Side-chain swaps in an antibody Fv directed at a bacterial ABM domain protein

The starting design is an antibody Fv that sits across a helix and a neighbouring strand of its target, a bacterial ABM domain-containing protein. All structures and effects on binding described here are computed rather than measured.

The target sequence is: MERIVIVAYKPFKGKENQLMELSTSHWKTLHDLGLVSDRRPILMQAKDKTVIEVFGWKSKQAMEEAHSNPTMNKMWSAYAEVCQYIPIGSVEEANALFSEFNPLEI

The starting heavy and light chains are: VH: QVQLVQSGAEVKKPGSSVKVSCKASGYTFTKYYMHWVRQAPGQGLEWIGVINPGIDFSAYNQKFKGRATITADKSTSTAYMELSSLRSEDTAVYYCARAPYMGQYGPNDIAVWGQGTLVTVSS VL: QIQLTQSPSSLSASVGDRVTITCSASSSVELLYWYQQKPGKAPKAWIYKASNLVSGVPSRFSGSGSGTDYTLTISSLQPEDFATYYCQQRNIFRWTFGGGTKVEIK

Predicted starting complex, target first:
Amino acid sequence: MERIVIVAYKPFKGKENQLMELSTSHWKTLHDLGLVSDRRPILMQAKDKTVIEVFGWKSKQAMEEAHSNPTMNKMWSAYAEVCQYIPIGSVEEANALFSEFNPLEI
Amino acid sequence: QVQLVQSGAEVKKPGSSVKVSCKASGYTFTKYYMHWVRQAPGQGLEWIGVINPGIDFSAYNQKFKGRATITADKSTSTAYMELSSLRSEDTAVYYCARAPYMGQYGPNDIAVWGQGTLVTVSS
Amino acid sequence: QIQLTQSPSSLSASVGDRVTITCSASSSVELLYWYQQKPGKAPKAWIYKASNLVSGVPSRFSGSGSGTDYTLTISSLQPEDFATYYCQQRNIFRWTFGGGTKVEIK
């Protein structure tokens, strides 16, 4: 059913603002396409400017269908110009007993 | 039985263009990405770009933006890569490679490659 | 802009030797793949998602690693393993390849 994910986006040097701009509209775009649940997303930032997004895909099928959506292909192509997707475990804060991050407003 | 069959070798002069074809069979053409990669003689692999044929979306390595054009014809299940303003350093074997979506799980997360097309650029 | 550095660039070893090839990423990556290429042939998928052998790949091959450091190991080198091995990472649609490691059999 719903699939909750944690995604970490490490910006390339000098692309931090461009990553932020994409990140503020990412969940809303997915939601308008009917691909994510109504669960409120969490957007937050690590000290090194890595953006972390927590949200729920409506289903595993919806997550797979996003890859055939033209709007999402365009948006994710823009992400690829400004950041590297990384595992959450590579984020320094994620290795602490209490993983603390700065909240970001959507 | 996934097969990618590429067009034959080409000899080109500097300043001209080449268009390499890649005919796909054995799978649903519009459900996979098609990548283009080249390999200069004695060198490593270099990514040129990608097309999502189901939605006609292309993206490119910045090095080739403005010179490379990747297209697809859904009716013939054929992808194309055109490289313009050819130079001697564009001499390479050009490969197409089919890949699934980013992040798909399971054993089908592998690339399938065409046989390669040698493009020689010489005066 | 992820850079993949393979080491060594070439090696010469005897049948039966244990061979290890490394691939180091300039920053943490999620999707890492290995290919085998024989002279005059297209690359073949060999290992997917760091450690999973493609069907038909001999069990003497293994892959390991996470984050920035990955290895391909051949536990007992065979004559048919003469080839160049490439690592690859994928950042959304963007592919990046390592420089390759040429394995020669003495």

Numbering is sequential along each chain and follows no antibody scheme. Binder residues are labelled heavy or light, and all others belong to the target.

CDR-L3 spans the site, with light Asn91 hydrogen-bonded to the strand from Cys83 to Tyr85, light Ile92 and light Phe93 against the helix around Trp76, and light Arg94 in a salt bridge with Glu81. In CDR-H2, heavy Asn52, heavy Ile55 and heavy Phe57 gather around Asn73. CDR-H3 meets His67, while CDR-L1 lies beside Ile86, Pro87 and Ser90.

Trial 1 makes the swap light Ile92Tyr, which ranks lower than the starting design. The branched isoleucine rests against Trp76, Tyr79, Ala80 and Tyr85, a largely hydrophobic patch spanning helix and strand. Tyrosine keeps only Trp76, suggesting that the larger ring does not settle into the patch in these surroundings.

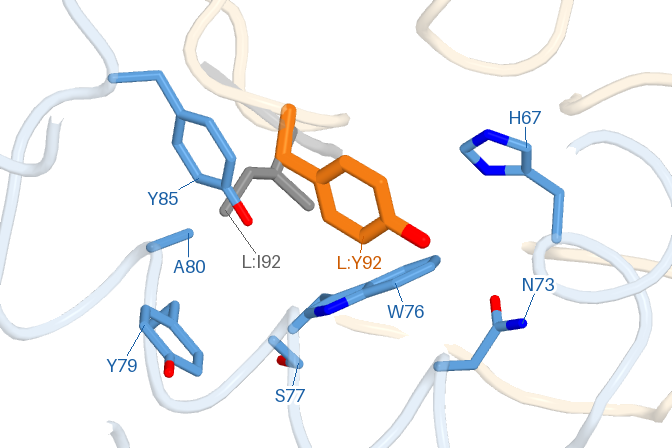
Light Ile92Tyr near target Trp76, Tyr79, Ala80 and Tyr85, with the old side chain gray, the new one orange and target residues blue. Throughout, dashed lines are the polar contacts of just the one model drawn; some don't hold up in repeat predictions, and the text doesn't count them.

In trial 2, heavy Tyr101Lys ranks far lower. The CDR-H3 tyrosine lies against His67, whereas the lysine design cannot be placed reliably on the target. Losing the ring may matter in this design, but there are no trustworthy new contacts from which to judge.

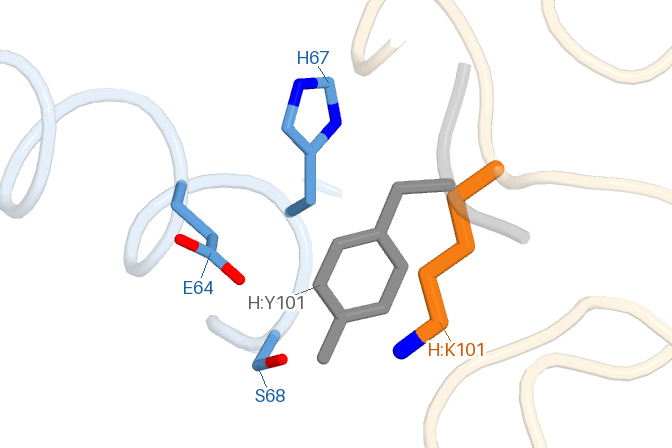
Heavy Tyr101Lys with target Glu64, His67 and Ser68.

Trial 3, light Asn91Leu, also ranks far lower. The asparagine hydrogen-bonds to Gln84 and to the backbone of Cys83 and Tyr85. Leucine is similar in size but has no polar group to offer the strand, which may be why the modelled complex becomes uncertain.

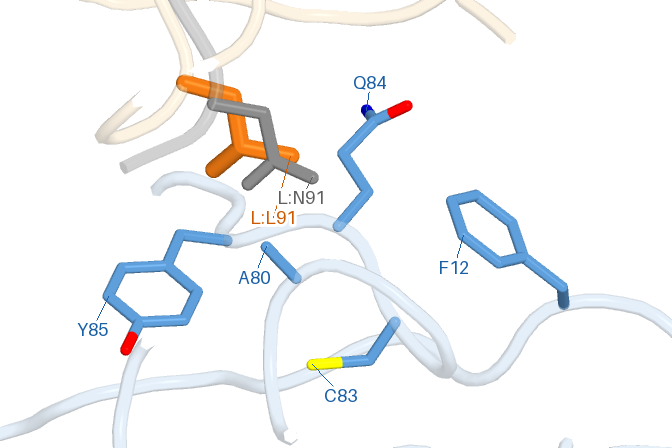
Light Asn91Leu beside target Cys83, Gln84 and Tyr85.

With light Phe93Asp, trial 4 ranks higher and becomes the best design so far. The phenylalanine leans on Asn73, Trp76 and Ser77, while the aspartate concentrates on Ser77 and forms a hydrogen bond with it. Next door, light Arg94 gains its own hydrogen bond to Ser77 and a contact with Ala80. This part of the helix appears to suit a polar partner better than a broad nonpolar ring.

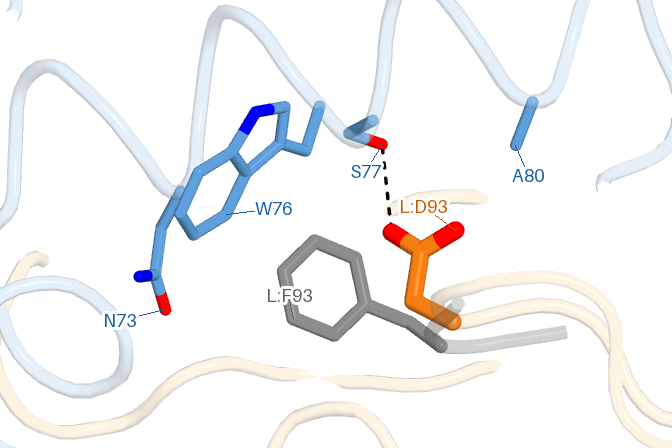
Light Phe93Asp with target Asn73, Trp76, Ser77 and Ala80.

Trial 5 repeats light Asn91Leu, now alongside light Asp93, and the result ranks far lower than the best design so far. The swap removes the amide that bonds to the backbone of Cys83 and Tyr85, and again no dependable arrangement emerges. The new bonds on the helix apparently cannot substitute for those on the strand.

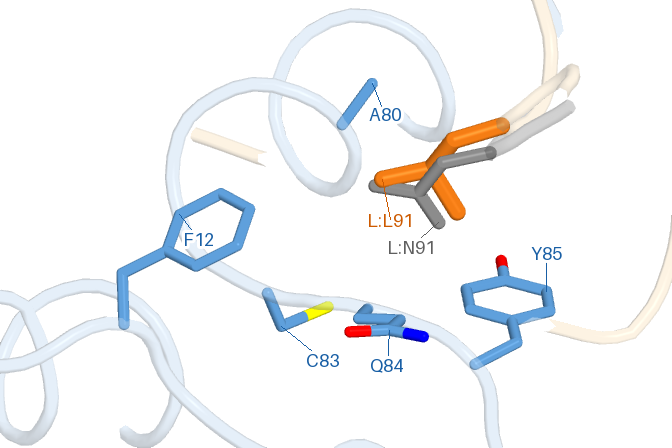
Light Asn91Leu among target Ala80, Cys83, Gln84 and Tyr85.

Heavy Met102Ile, in trial 6, leaves the ranking essentially unchanged and is not kept. The CDR-H3 methionine only grazes His67 and Tyr85. Isoleucine makes a backbone hydrogen bond with His67 but adds no steady side-chain packing, so one aliphatic group seems to serve about as well as the other.

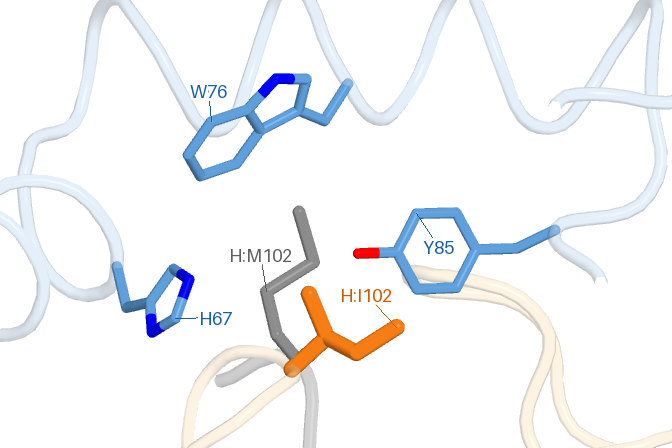
Heavy Met102Ile near target His67, Trp76 and Tyr85.

Trial 7 introduces heavy Tyr105His and ranks about level, so the tyrosine stays. Neither ring holds a lasting contact with the target from this CDR-H3 position, consistent with the neutral result. Elsewhere, light Gln1 comes to touch Phe12, without evident benefit.

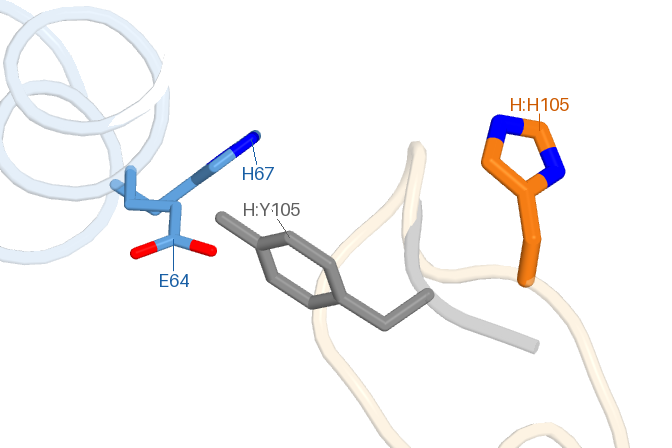
Heavy Tyr105His with target Glu64 and His67.

In trial 8, light Asp93Ser ranks far lower. The aspartate's hydrogen bond to Ser77 disappears, the serine finds no regular partner, and light Arg94 loses its bond to Ser77 as well. Polarity alone is therefore insufficient here, and the reach or charge of the carboxylate probably helps to organise this end of the loop.

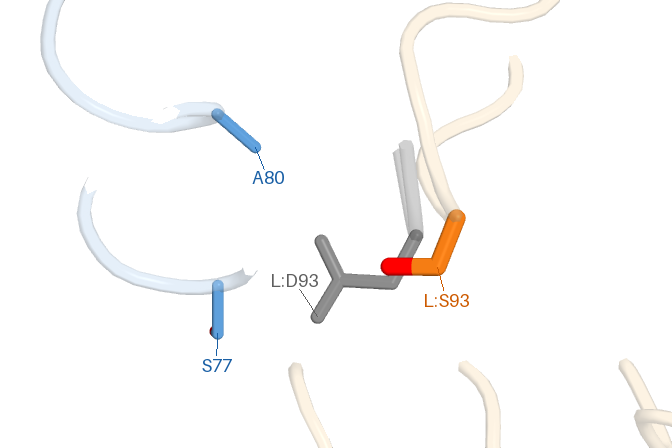
Light Asp93Ser beside target Ser77 and Ala80.

Trial 9 tests heavy Met102Phe, which ranks higher and is carried forward with light Asp93. Where methionine skims the surface, phenylalanine lies against His67, Trp76 and Tyr85 and has a backbone hydrogen bond with His67. A flat, rigid ring plausibly fits this aromatic cluster better than a flexible chain does. The gain comes even though light Ile92 loses touch with Tyr85.

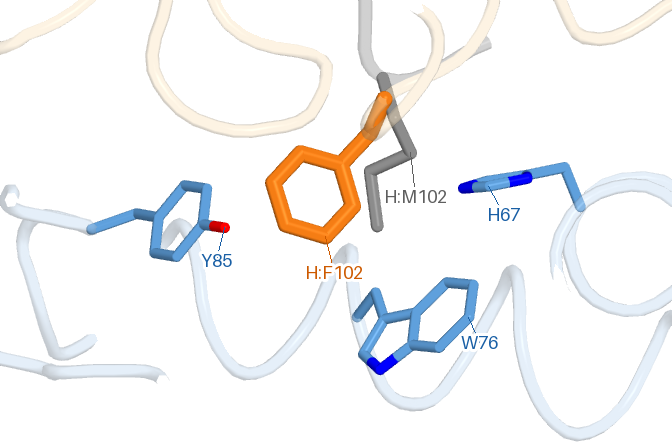
Heavy Met102Phe with target His67, Trp76 and Tyr85.

The swap in trial 10, heavy Asn52Asp, ranks far lower. At this stage the CDR-H2 asparagine simply rests against Asn73. Aspartate forms a hydrogen bond there, and light Ser27 and light Ser28 gain bonds to Gln84, so the contacts do not explain the fall. One possibility is the cost of removing water from a charged group at the interface.

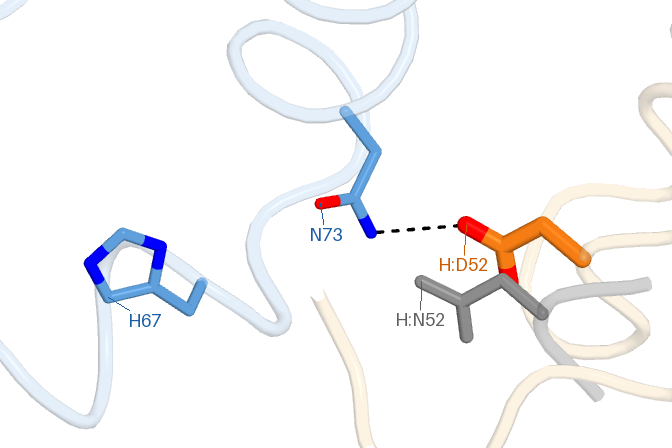
Heavy Asn52Asp near target His67 and Asn73.

Heavy Phe102Thr ranks lower in trial 11. The small, polar threonine retains none of the phenylalanine's contacts with His67, Trp76 and Tyr85, and is probably too short to reach across them. A new contact between heavy Tyr105 and Met63 does not make up the difference.

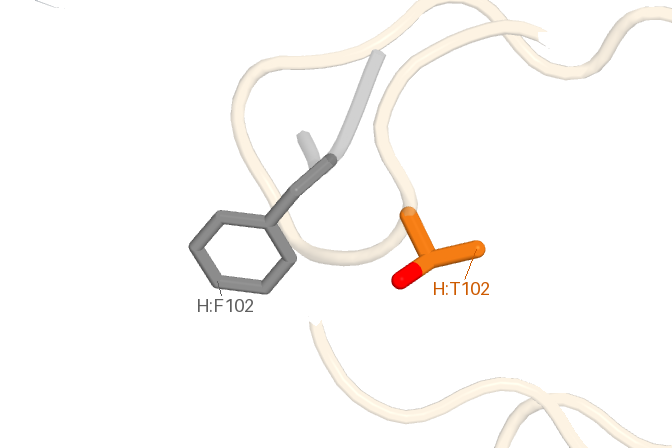
Heavy Phe102Thr, with the old binder laid onto the new pose and no target residue close enough to be drawn.

Trial 12 makes light Arg94Trp, and the design ranks lower. Arginine hydrogen-bonds to the side chain and backbone of Ser77, lies along Ala80 and pairs its charge with Glu81. Tryptophan merely brushes Ala80 and Glu81. The lost polar interactions seem to outweigh gains elsewhere, where heavy Ile55 meets Ser68, heavy Phe57 meets Asn73 and light Ser27 bonds to Gln84.

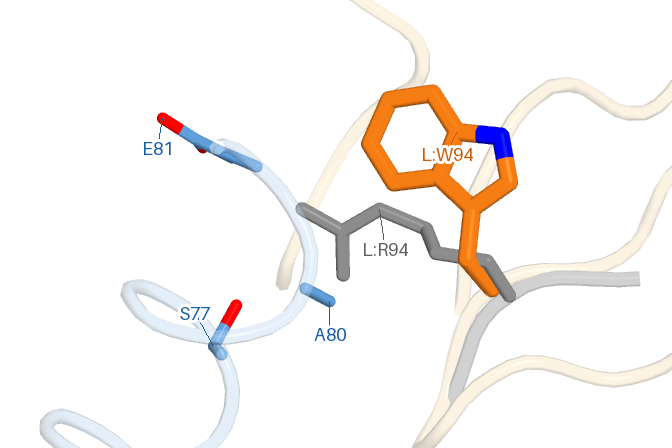
Light Arg94Trp with target Ser77, Ala80 and Glu81.

With light Asp93Pro, trial 13 ranks far lower. Proline cannot reproduce the aspartate's side-chain hydrogen bond to Ser77, and its ring restricts the loop backbone. Either could contribute, but the binder's position is too uncertain to distinguish between them.

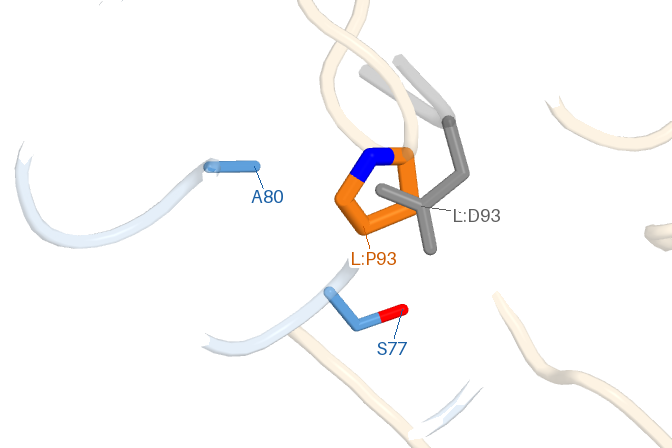
Light Asp93Pro near target Ser77 and Ala80.

In trial 14, heavy Phe102Leu ranks lower. Leucine preserves the backbone hydrogen bond with His67 and still touches His67 and Tyr85, but it misses Trp76. Taken with methionine, isoleucine and threonine, it suggests that the position benefits from the size and shape of an aromatic ring, beyond hydrophobicity alone.

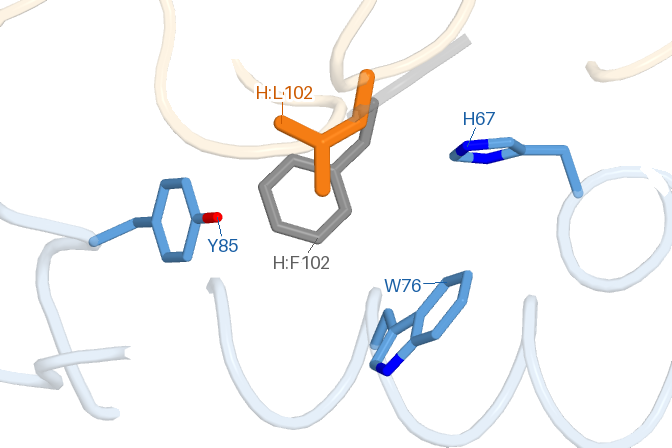
Heavy Phe102Leu beside target His67, Trp76 and Tyr85.

Trial 15 returns to light Ile92Tyr, which now ranks higher and joins the best design so far. Isoleucine touches Trp76, Tyr79 and Ala80, whereas tyrosine lies against Trp76, Ser77 and Tyr85 and hydrogen-bonds to Asn73. Heavy Phe102 gives up its packing against His67 and Trp76 in the process. The reversal from trial 1 may arise because light Phe93 formerly occupied the surface at Asn73 and Ser77 that the tyrosine now uses. However, heavy Met102Phe has also entered since then, and no variant separates the two influences.

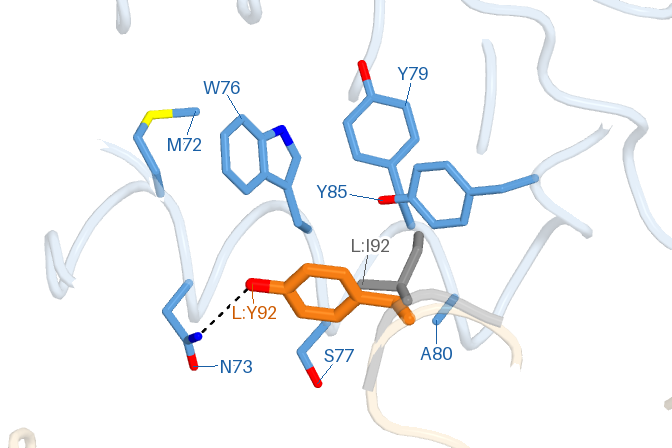
Light Ile92Tyr among target Asn73, Trp76, Ser77 and Tyr85.

Light Arg94Ser, in trial 16, ranks far lower. The hydrogen bonds to Ser77 and the salt bridge with Glu81 vanish, leaving only a faint contact with Ala80. Since both a bulky aromatic and a small polar replacement fall short, the position probably depends on arginine's combination of length, positive charge and hydrogen-bond donors.

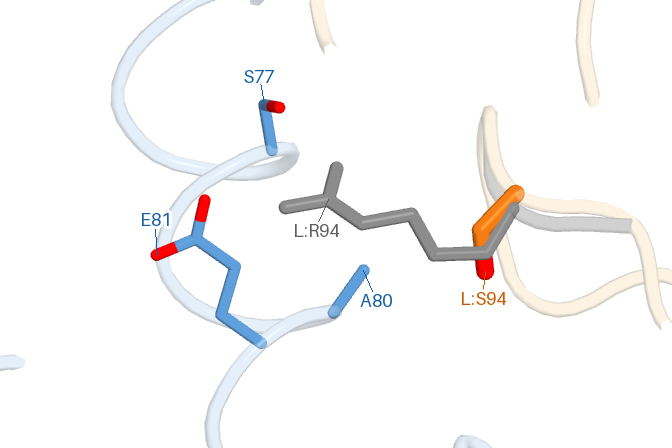
Light Arg94Ser with target Ser77, Ala80 and Glu81.

Trial 17 brings in light Asn91His and ranks far lower. Asparagine by now bonds to the backbone of Ala80, Cys83 and Tyr85. Histidine keeps the bond to Cys83 but otherwise just presses against Ala80, Gln84 and Tyr85, and a new bond from light Ser27 to Gln84 does not compensate. The compact amide seems to match the spacing of these backbone groups in a way that neither histidine nor leucine can.

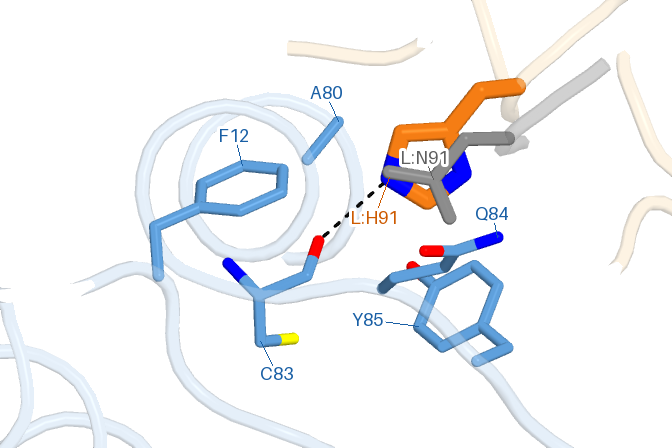
Light Asn91His near target Ala80, Cys83, Gln84 and Tyr85.

In trial 18, heavy Tyr101Lys ranks about the same as the best design so far and is not adopted. Lysine loses the tyrosine's contact with His67 and makes no stable replacement, but heavy Phe102 settles back against His67. That compensation, or the remodelled CDR-L3, may explain why a swap so costly in trial 2 is tolerated here.

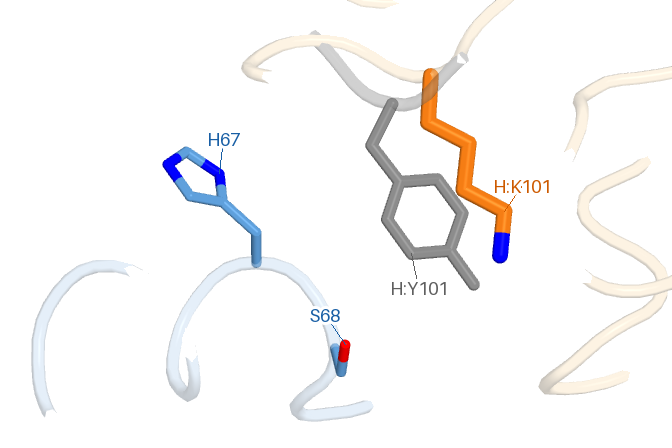
Heavy Tyr101Lys beside target His67 and Ser68.

The best design overall is that of trial 15, carrying heavy Met102Phe and light Ile92Tyr/Phe93Asp. It ranks far higher than the starting design, and its interface is predicted with confidence.

Its sequences are: VH: QVQLVQSGAEVKKPGSSVKVSCKASGYTFTKYYMHWVRQAPGQGLEWIGVINPGIDFSAYNQKFKGRATITADKSTSTAYMELSSLRSEDTAVYYCARAPYFGQYGPNDIAVWGQGTLVTVSS VL: QIQLTQSPSSLSASVGDRVTITCSASSSVELLYWYQQKPGKAPKAWIYKASNLVSGVPSRFSGSGSGTDYTLTISSLQPEDFATYYCQQRNYDRWTFGGGTKVEIK

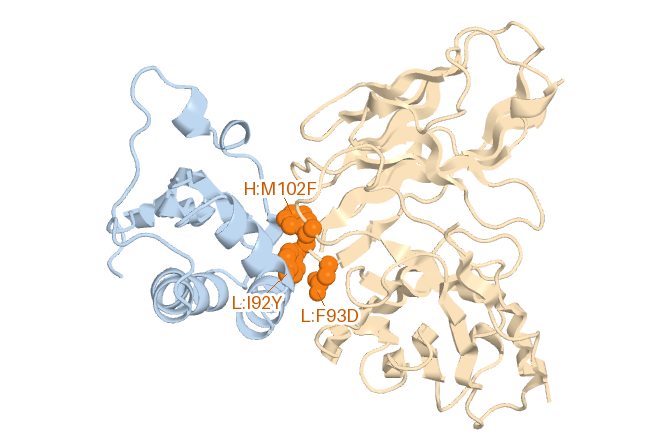
The whole final complex, with the target pale blue, the binder pale orange and the side chains that differ from the start as orange spheres.

Against this target, the predictions favour an interface carried by four consecutive CDR-L3 positions. Light 91 calls for asparagine, whose amide bonds to the backbone of Ala80, Cys83 and Tyr85. Light 93 does best with aspartate directed at Ser77, and light 94 with arginine linking Ser77 to Glu81. Light 92 favours a tyrosine that covers Trp76 and Tyr85 and reaches Asn73, although this preference appears only with light Asp93 and heavy Phe102 in place. At heavy 102, beside His67, phenylalanine is preferred to the aliphatic and small polar residues tried.

Around this core, the modelled complex has heavy Tyr33 bonded to Asn73, heavy Ile55 and heavy Phe57 on the helix, heavy Lys65 paired with Glu81 and light Gln89 bonded to Gln84, though no swap tests their importance. Heavy 105 accepts histidine, while heavy 101 tolerates lysine in the improved design but not in the starting one.

The predictions disfavour trading the polar side chains of CDR-L3 for hydrophobic bulk, shortening light 93 or light 94 to serine, placing proline at light 93, and introducing aspartate at heavy 52. They favour closely matched hydrogen bonds to the strand backbone and Ser77, a positive charge at Glu81, and aromatic rings near Trp76 and Tyr85 where the neighbouring residues leave room for them.